# Designing a minibinder against a Sphingomonadales thioesterase family protein

Target sequence: MVAAGEWLASALVDAGRVEGEIPNDWKQGRTCYGGLSSALAWRAAATLLPDLPPLRSAQIAFVGPVEGHVTGSARLLRRGRSSAFVEAELKGPQGVVLKAIFACLDERPSRAELAAAPAPPGPAAGEIPQELPESAPAFVRKMEFAHSLPPDETGEPLLRRWVRLREREGLDATTELLLMGDGLPPAAIRLLDGTGPVSSATWTLNIVTADPRTHDGWWLLQSRSDQAQRGLSAESCEIWNSAGEAVATGSQTVSIFG

Starting minibinder: DDDFFHNQQIFVPLPDDGGRYEVNWAEIIEFDPDNPRRVKLRVALKDKVEDEVREYIADAVYDRETGFYSLDADIDDLEEV

A model of the two together, with the target as the first chain:
């Protein structure tokens, strides 16, 4: 079993450059789990330059299957006084498989303040554990899950779960957030009658909190299908820490084949 | 062009084999629009005795009540890739 933090550390070849073999037990189908591939791209970007401002936005396209031997590189798109935009790219045997733009932005005093919505009410992090069946894929078994609310009996296209990585060594908070933030399947699966594949095309994550970490590794993840038609779903995503404080918001566009 | 399927979580219960095999990953690679609960999977199984992962092609049926994809054949009868 391959620990994410150790693997990500071993993949760093040089500043702004990563390389490695995708571990079989991190695959989600033939492709790498999107959280791990996104974290790998961030490893390239985060090491490109010293003193980057904090990550405030990740915009990720899952272009092709991330499998086998993968190389990754980052390049600076622009560096200003208080901002840096870094592009990262992963390549597999067939060419580009992931593209990302990371916006790293300093904070400043402002009169514009708006408190984030708190986490929905429910059990505390880890209070009601969810046991995983042995039928679960290997990458899912690297995680712990806990219930947030009873299953939605109305069939609403919303998923919400507490998720924690079992082996968190060697991960900083931003890397862990990217790794874990992709931990739910698309909410559009709630609209399917158990048929047809789904596939995430893009993932945007916005991070404005001063401290994007959690305690004891627990993240509350939520995804919702806001509109689905013509084989596509527009999804919103939200992440809270173990104290119920908002950490990030985001979105995905998802293809539906059913 | 072949479709690329990202962000699926496919749960595959295995036949009772004494705990020899474990699912690493599975992917829906074909489905019939007229019978969408029947699919063809590519499944990577870890053989814990030989300590290796092998890939197979298998027909499977989705069970709405469990959320699992059950294989139509025993592991010994699956087509290895």
């Amino acid at each position: 079993m391959v620990a994410a933090g150790e693997w990500l550390a071993s993949a760093l070849v040089d500043a702004g450059r990563v390389e490695g073999e995708i571990p079989n037990d991190w695959k989600q189908g033939r492709t790498c789990y999107g959280g791990l591939s996104s974290a790998l791209a961030w490893r390239a970007a985060a090491t490109l330059l010293p003193d980057l401002p904090p990550l405030r936005s990740a915009q990720i396209a899952f272009v092709g299957p991330v499998e086998g031997h993968v190389t990754g590189s980052a390049r600076l798109l622009r560096r200003g006084r208080s901002s840096a935009f870094v592009e990262a790219e992963l390549k597999g045997p067939q060419g580009v498989v992931l593209k990302a733009i990371f916006a790293c932005l300093d904070e400043r005093p402002s009169r514009a303040e708006l408190a984030a919505a708190p986490a929905p009410p429910g059990p505390a992090a880890g209070e009601i554990p969810q046991e995983l069946p042995e039928s679960a894929p290997a990458f899912v078994r690297k995680m712990e899950f806990a219930h947030s609310l009873p299953p939605d009996e109305t069939g609403e296209p919303l998923l919400r779960r507490w998720v924690r990585l079992r082996e968190r060594e060697g991960l900083d908070a931003t890397t862990e957030l990217l790794l874990m933030g992709d931990g739910l399947p698309p909410a559009a699966i709630r609209l399917l009658d158990g048929t047809g594949p789904v596939s995430s095309a893009t993932w945007t994550l916005n991070i404005v909190t001063a401290d994007p970490r959690t305690h004891d590794g627990w993240w509350l993840l939520q995804s919702r299908s806001d509109q689905a038609q013509r084989g596509l779903s527009a999804e919103s995503c939200e992440i809270w820490n173990s104290a119920g404080e908002a950490v990030a918001t985001g979105s995905q566009t998802v293809s539906i084949f059913g | 062009d072949d479709d690329f399927f990202h962000n699926q979580q496919i749960f595959v219960p295995l036949p009772d084999d004494g705990g020899r095999y474990e699912v690493n990953w599975a992917e829906i690679i074909e489905f019939d629009p007229d019978n969408p609960r029947r699919v063809k999977l590519r499944v990577a199984l870890k053989d814990k005795v030989e300590d290796e992962v092998r890939e197979y092609i298998a027909d499977a049926v989705y069970d709405r009540e469990t959320g699992f994809y059950s294989l139509d054949a025993d592991i010994d009868d699956l087509e290895e890739v």

Every structure and binding outcome described here is a computed prediction, not a measurement.

## The binder's N-terminal loop

Problem 1. Binder His6 rests against target Phe62, and its backbone hydrogen-bonds to Ser199 and Ser200. Is p.His6Phe predicted to help or harm binding compared with the incumbent, the best design so far?

Solution. Neither, really, so the starting design stays. Phe6 trades those contacts for packing on target Pro197 and Phe257, while binder Phe5 and Asn7 gain backbone hydrogen bonds to target Ser199 and Val198. The rearrangement seems to repay what it costs.

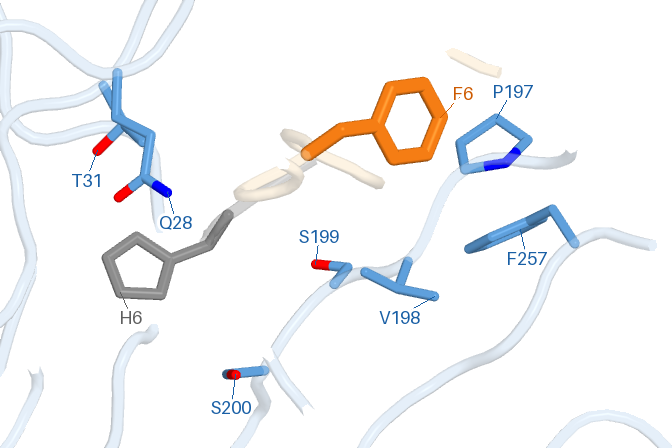
The p.His6Phe site near target Pro197, Ser199, Ser200 and Phe257, with the old side chain gray, the new one orange and target residues blue. Each close-up shows one of several predicted models, with close polar atoms joined by dashes; a bond that most other predictions lack is treated as absent in the text.

Problem 2. Binder Ile10 only grazes target Ser135 and Pro137. Which direction does predicted binding move with p.Ile10Phe?

Solution. Downward, and the substitution is dropped. Phe10 merely brushes Pro137, while binder Glu22 and Ile28 lose their packing on target Arg141 and Pro197. The bulky ring may unsettle the loop, though its own contacts explain little.

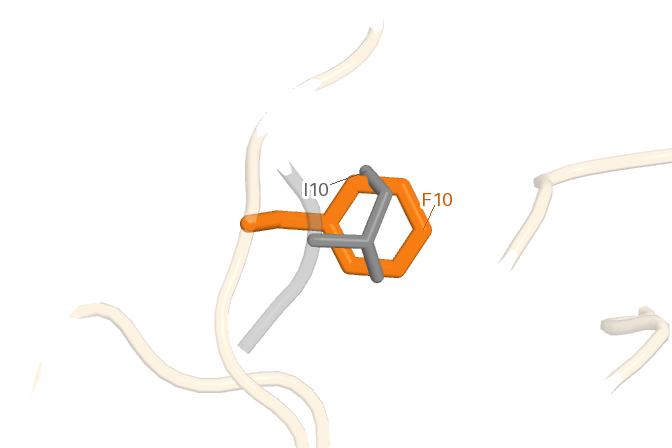
The p.Ile10Phe site, with no target residue close enough to draw.

## The binder's sheet and connecting loops

Problem 3. Binder Arg42, on the second strand, has no lasting contact with the target. In what direction, if any, would p.Arg42Trp move predicted binding?

Solution. It stays put, as does the incumbent. Trp42 reaches target Arg30, and binder Phe68 picks up target Ser135. An indole can lie favorably against arginine, but this added contact apparently contributes little.

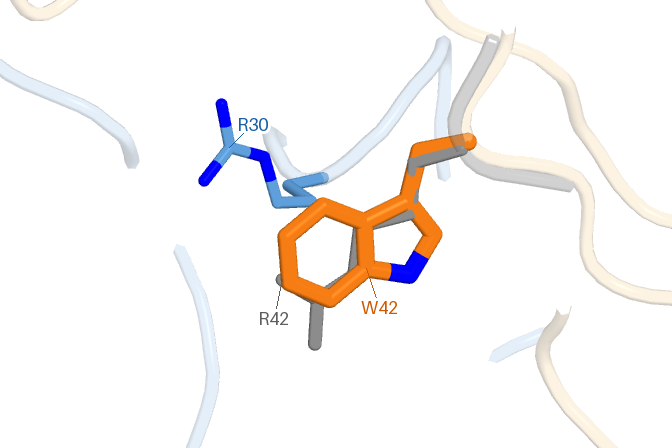
The p.Arg42Trp site beside target Arg30.

Problem 4. Binder Arg64, in a loop, forms a salt bridge with target Asp193. Does p.Arg64Asn cost us anything in predicted binding?

Solution. No cost, but no gain to keep. Asn64 hydrogen-bonds to Asp193 and to the backbone of target Gly194, so a neutral polar group seems able to stand in for the charge.

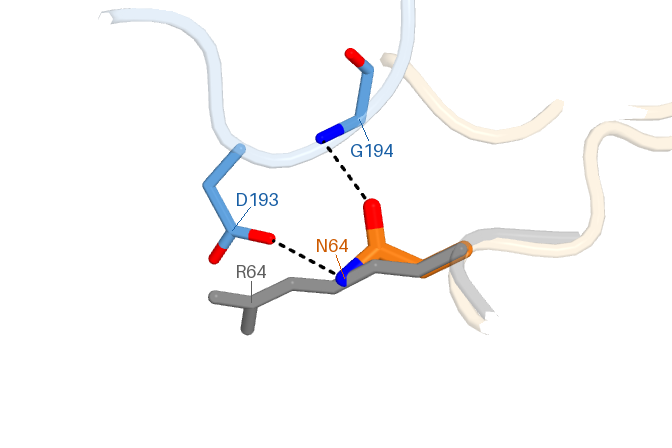
The p.Arg64Asn site with target Asp193 and Gly194.

Problem 5. Binder Tyr69, on the fourth strand, hydrogen-bonds to the backbone of target Gly194. Briefly: p.Tyr69Leu and predicted binding?

Solution. No real effect, and the incumbent stands. Leucine has no hydroxyl to make that bond and only skims target Thr195. New backbone hydrogen bonds, from binder Asp3 to target Arg30 and binder Pro36 to target Thr195, may compensate.

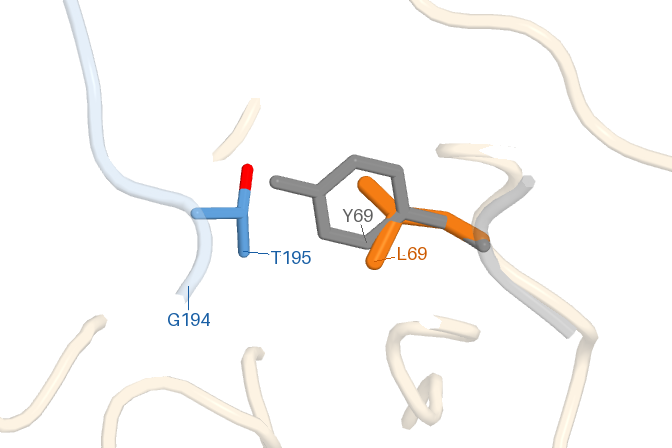
The p.Tyr69Leu site with target Gly194 and Thr195.

## Facing target Gly29 and Arg30

Problem 6. Binder Glu27, on the first strand, lies against target Gly29 and hydrogen-bonds to the backbone of Arg30. Would you call p.Glu27Arg a predicted gain or loss for binding?

Solution. Seemingly a large loss, so it is discarded. Arg27 packs against Gly29 and Arg30, but gives up the hydrogen bond and brings its positive charge close to that of Arg30. Repulsion is a likely contributor.

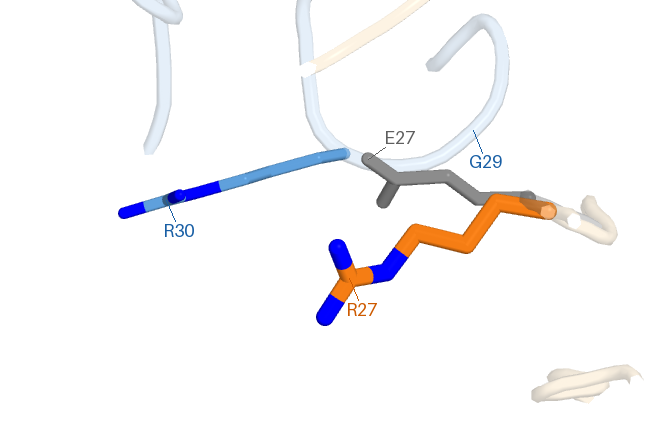
The p.Glu27Arg site with target Gly29 and Arg30.

Problem 7. The incumbent therefore still has Glu27 against target Gly29 and the Arg30 backbone. Tell me plainly: is p.Glu27Gln predicted to help or harm binding?

Solution. It harms, though less than arginine, and Glu27 stays. Gln27 keeps the hydrogen bond and touches both target residues. Both variants also lose binder Tyr69's bond to target Gly194, but that looked dispensable in trial 5. The order of negative, then neutral, then positive suggests that charge matters beside Arg30.

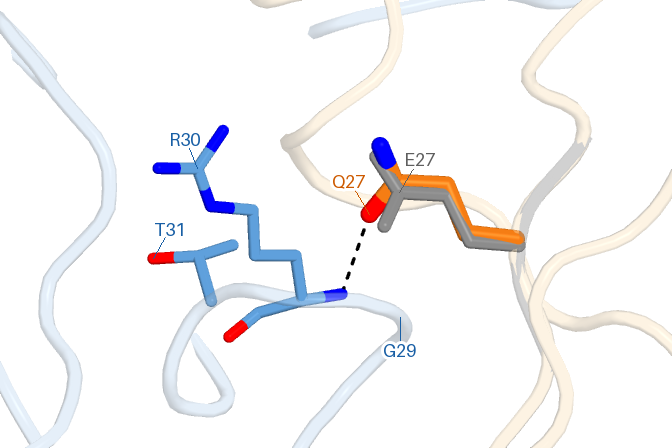
The p.Glu27Gln site with target Gly29, Arg30 and Thr31.

## Along the target's proline-containing loops

Problem 8. Binder Val12, in the N-terminal loop, makes a backbone-to-backbone hydrogen bond with target Ser135. Which way does predicted binding move with p.Val12Tyr?

Solution. Sharply downward, and the incumbent remains. The variant cannot be placed reliably on the target, leaving no contacts to interpret. Perhaps tyrosine is too large for the loop shape that presents this backbone.

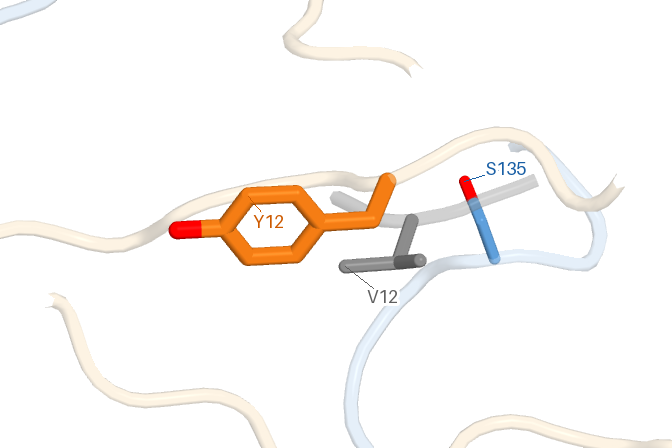
The p.Val12Tyr site near target Ser135.

Problem 9. Binder Phe31, on the first strand, covers target Gly196, Pro197 and Phe257. In what direction, if any, would p.Phe31Met shift predicted binding?

Solution. No direction, so Phe31 stays. Met31 keeps Gly196 and Pro197 but loses Phe257, and binder His6 shifts from target Phe62 to Pro197. A flexible hydrophobic side chain appears adequate here.

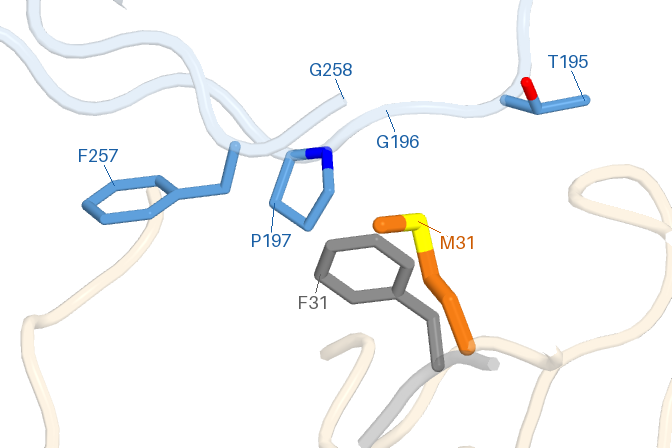
The p.Phe31Met site with target Gly196, Pro197 and Phe257.

Problem 10. Binder Arg37, in a loop, also forms a salt bridge with target Asp193. Is p.Arg37Lys expected to cost any binding?

Solution. No, binding holds, and the incumbent is unchanged. Lys37 loses the bridge and only brushes target Thr195. With binder Arg64 still paired to Asp193, this bridge may be redundant.

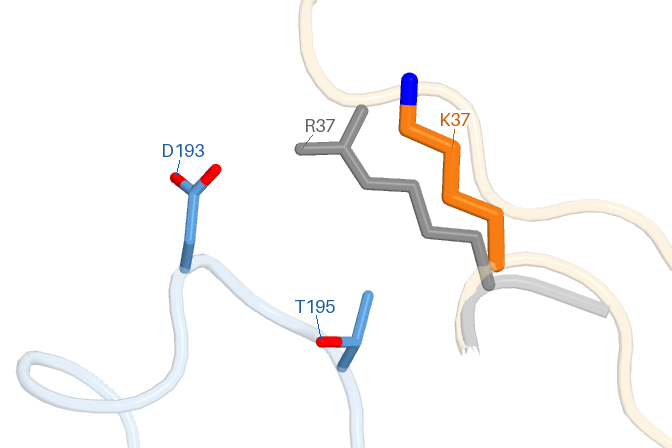
The p.Arg37Lys site with target Asp193 and Thr195.

Problem 11. Binder Ile10 sits at the fringe of target Ser135 and Pro137. Briefly: p.Ile10Leu and modelled binding?

Solution. No effect, so it is not adopted. Leu10 makes the same glancing contacts. Taken with trial 2, this suggests the position accepts an aliphatic side chain of this size more readily than an aromatic ring.

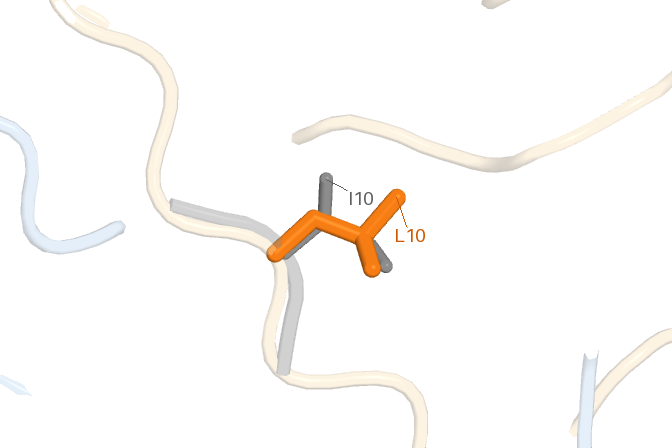
The p.Ile10Leu site, with no target residue within drawing range.

Problem 12. Binder Asn24, on the first strand, shares a backbone hydrogen bond with target Ala138. Is p.Asn24Thr a predicted gain or loss, in your view?

Solution. Seemingly a wash, and the incumbent stays. Thr24 keeps the bond and adds a contact with the target's own Asn24. Since the bond uses backbone atoms, the side chain probably has some freedom.

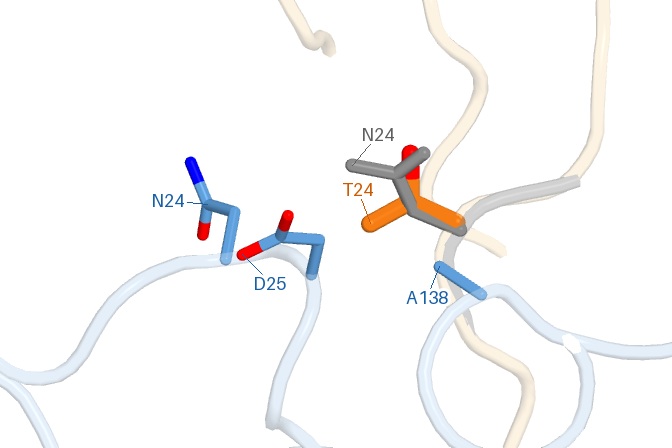
The binder's p.Asn24Thr site with target Asn24, Asp25 and Ala138.

## Around target Phe257, Arg141 and Phe139

Problem 13. Binder Asp3, near the N-terminus, leans on target Phe257. Is p.Asp3Glu predicted to help or harm binding?

Solution. Neither, and Asp3 is retained. Glu3 touches the same ring with the same charge, so the extra methylene appears to offer nothing new.

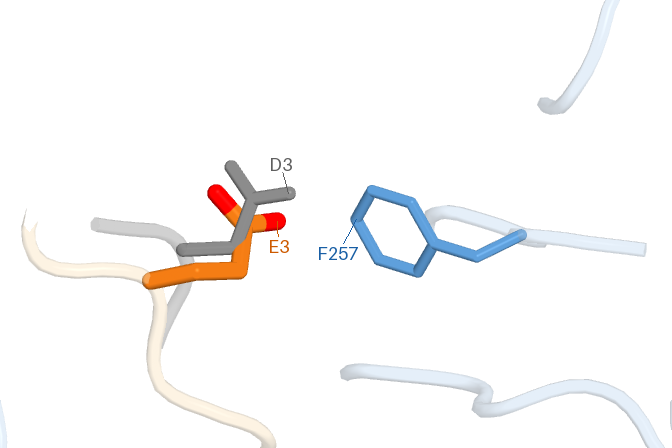
The p.Asp3Glu site beside target Phe257.

Problem 14. Binder Glu22, on the first strand, lies against target Arg141 and forms a salt bridge with it. Which direction does predicted binding move with p.Glu22Gln?

Solution. Upward, and this variant becomes the incumbent. Gln22 still packs against Arg141, without the bridge. Binder Val23 gains contact with target Ser135, and binder Asn24 hydrogen-bonds to target Asn24. A salt bridge does not always repay the cost of stripping water from its charges, and the neutral amide may let this strand settle more closely.

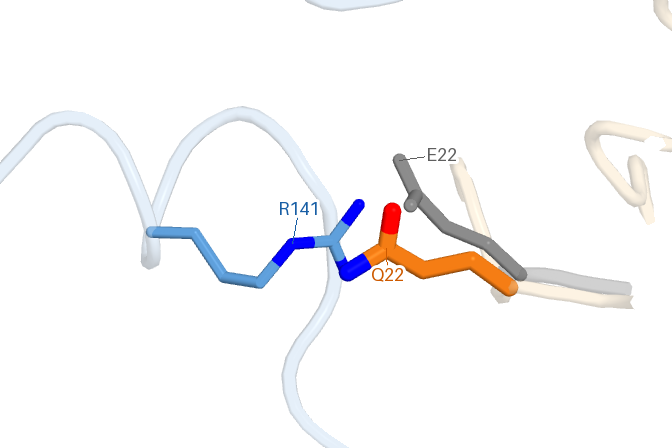
The p.Glu22Gln site beside target Arg141.

Problem 15. In the incumbent, binder loop residue Gln9 touches target Phe139, Val140 and Pro185 and hydrogen-bonds to the backbone of Gly183. Where, if anywhere, would p.Gln9Trp move predicted binding?

Solution. Upward, so it joins Gln22 in the new incumbent. Trp9 gives up the hydrogen bond but packs against target Phe139, Val140, Gly183, Leu184 and Pro185, and binder Phe11 now reaches Val140. The large indole probably fills this mostly nonpolar pocket better than glutamine. That seems to outweigh the lost hydrogen bonds, including those from binder Asn24 and Trp25 to target Asn24.

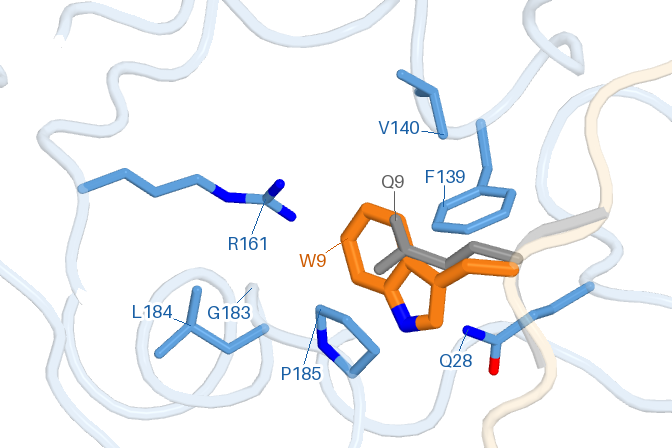
The p.Gln9Trp site among target Phe139, Val140, Gly183, Leu184 and Pro185.

## The target stretch from Asp193 to Ser199

Problem 16. Binder Glu65, in the loop beside Arg64, makes no sustained target contact. Does p.Glu65Ala cost anything in predicted binding?

Solution. No, binding holds, and the incumbent is kept. Ala65 also stays clear of the target. Binder Arg37 loses its bridge to target Asp193, again suggesting that this pairing is optional.

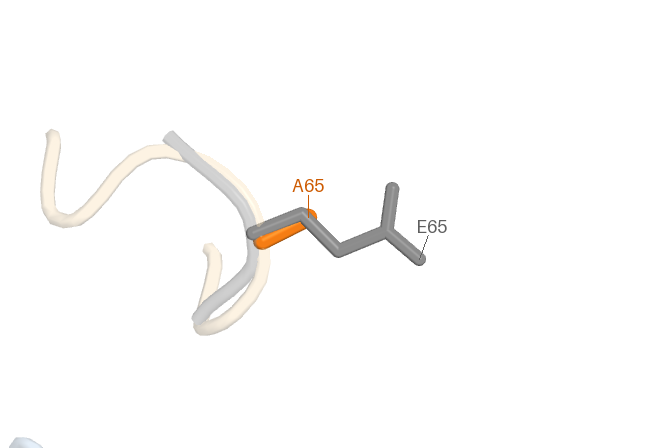
The p.Glu65Ala site, with no target residue near enough to show.

Problem 17. Binder Arg64 both packs against target Asp193 and forms a salt bridge with it. Briefly: p.Arg64Lys and predicted binding?

Solution. No effect, so Arg64 remains. Lys64 preserves both interactions. Together with the asparagine of trial 4, this suggests that several hydrogen-bond donors can serve Asp193.

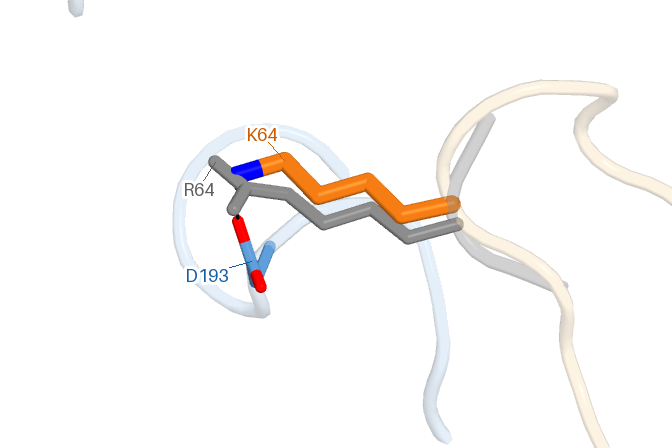
The p.Arg64Lys site beside target Asp193.

Problem 18. Binder Phe5, in the N-terminal loop, rests on target Pro197, Ser199 and Phe257. Would you judge p.Phe5Leu a predicted gain or loss?

Solution. Seemingly neither, and it is not carried forward. Leu5 covers the same residues, while binder Trp9 gains target Phe145 and binder Glu27 loses its packing on target Arg30. Hydrophobic coverage appears to matter more here than aromaticity.

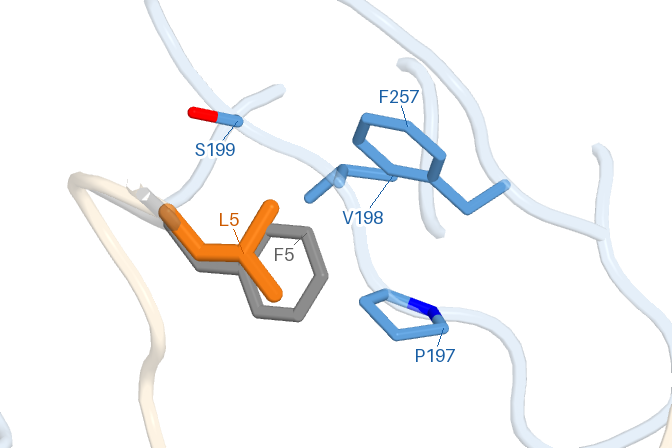
The p.Phe5Leu site with target Pro197, Ser199 and Phe257.

## The whole interface

The best design carries p.Glu22Gln and p.Gln9Trp. It is predicted to bind better than the starting design, and its interface is modelled with confidence.

Final sequence: DDDFFHNQWIFVPLPDDGGRYQVNWAEIIEFDPDNPRRVKLRVALKDKVEDEVREYIADAVYDRETGFYSLDADIDDLEEV

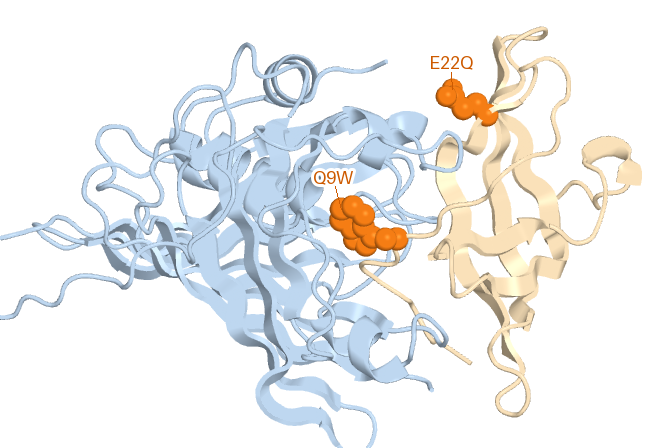
The final complex, with the target pale blue, the binder pale orange and the side chains that differ from the start as orange spheres.

The predictions favor a binder whose N-terminal loop and first strand carry most of the interface. They prefer tryptophan at binder position 9, in the pocket formed by target Phe139, Val140 and Gly183 to Pro185. They prefer neutral glutamine at position 22 against target Arg141, but negatively charged glutamate at position 27 beside target Arg30, so each target arginine has to be judged separately.

Binder positions 5 and 31 suit hydrophobic side chains over target Pro197, whether aromatic or not, and position 64 accepts arginine, lysine or asparagine facing target Asp193. Binder Phe4, Asn7, Phe11 and Trp25 also contact the target, but their side-chain needs are untested. Backbone hydrogen bonds from binder His6, Val12, Val23 and Asn24 complete the modelled fit.

The predictions disfavor removing, and especially reversing, the charge at binder position 27. They also disfavor aromatic rings in place of the aliphatic loop residues, with phenylalanine a plain setback at position 10 and tyrosine a large one at position 12.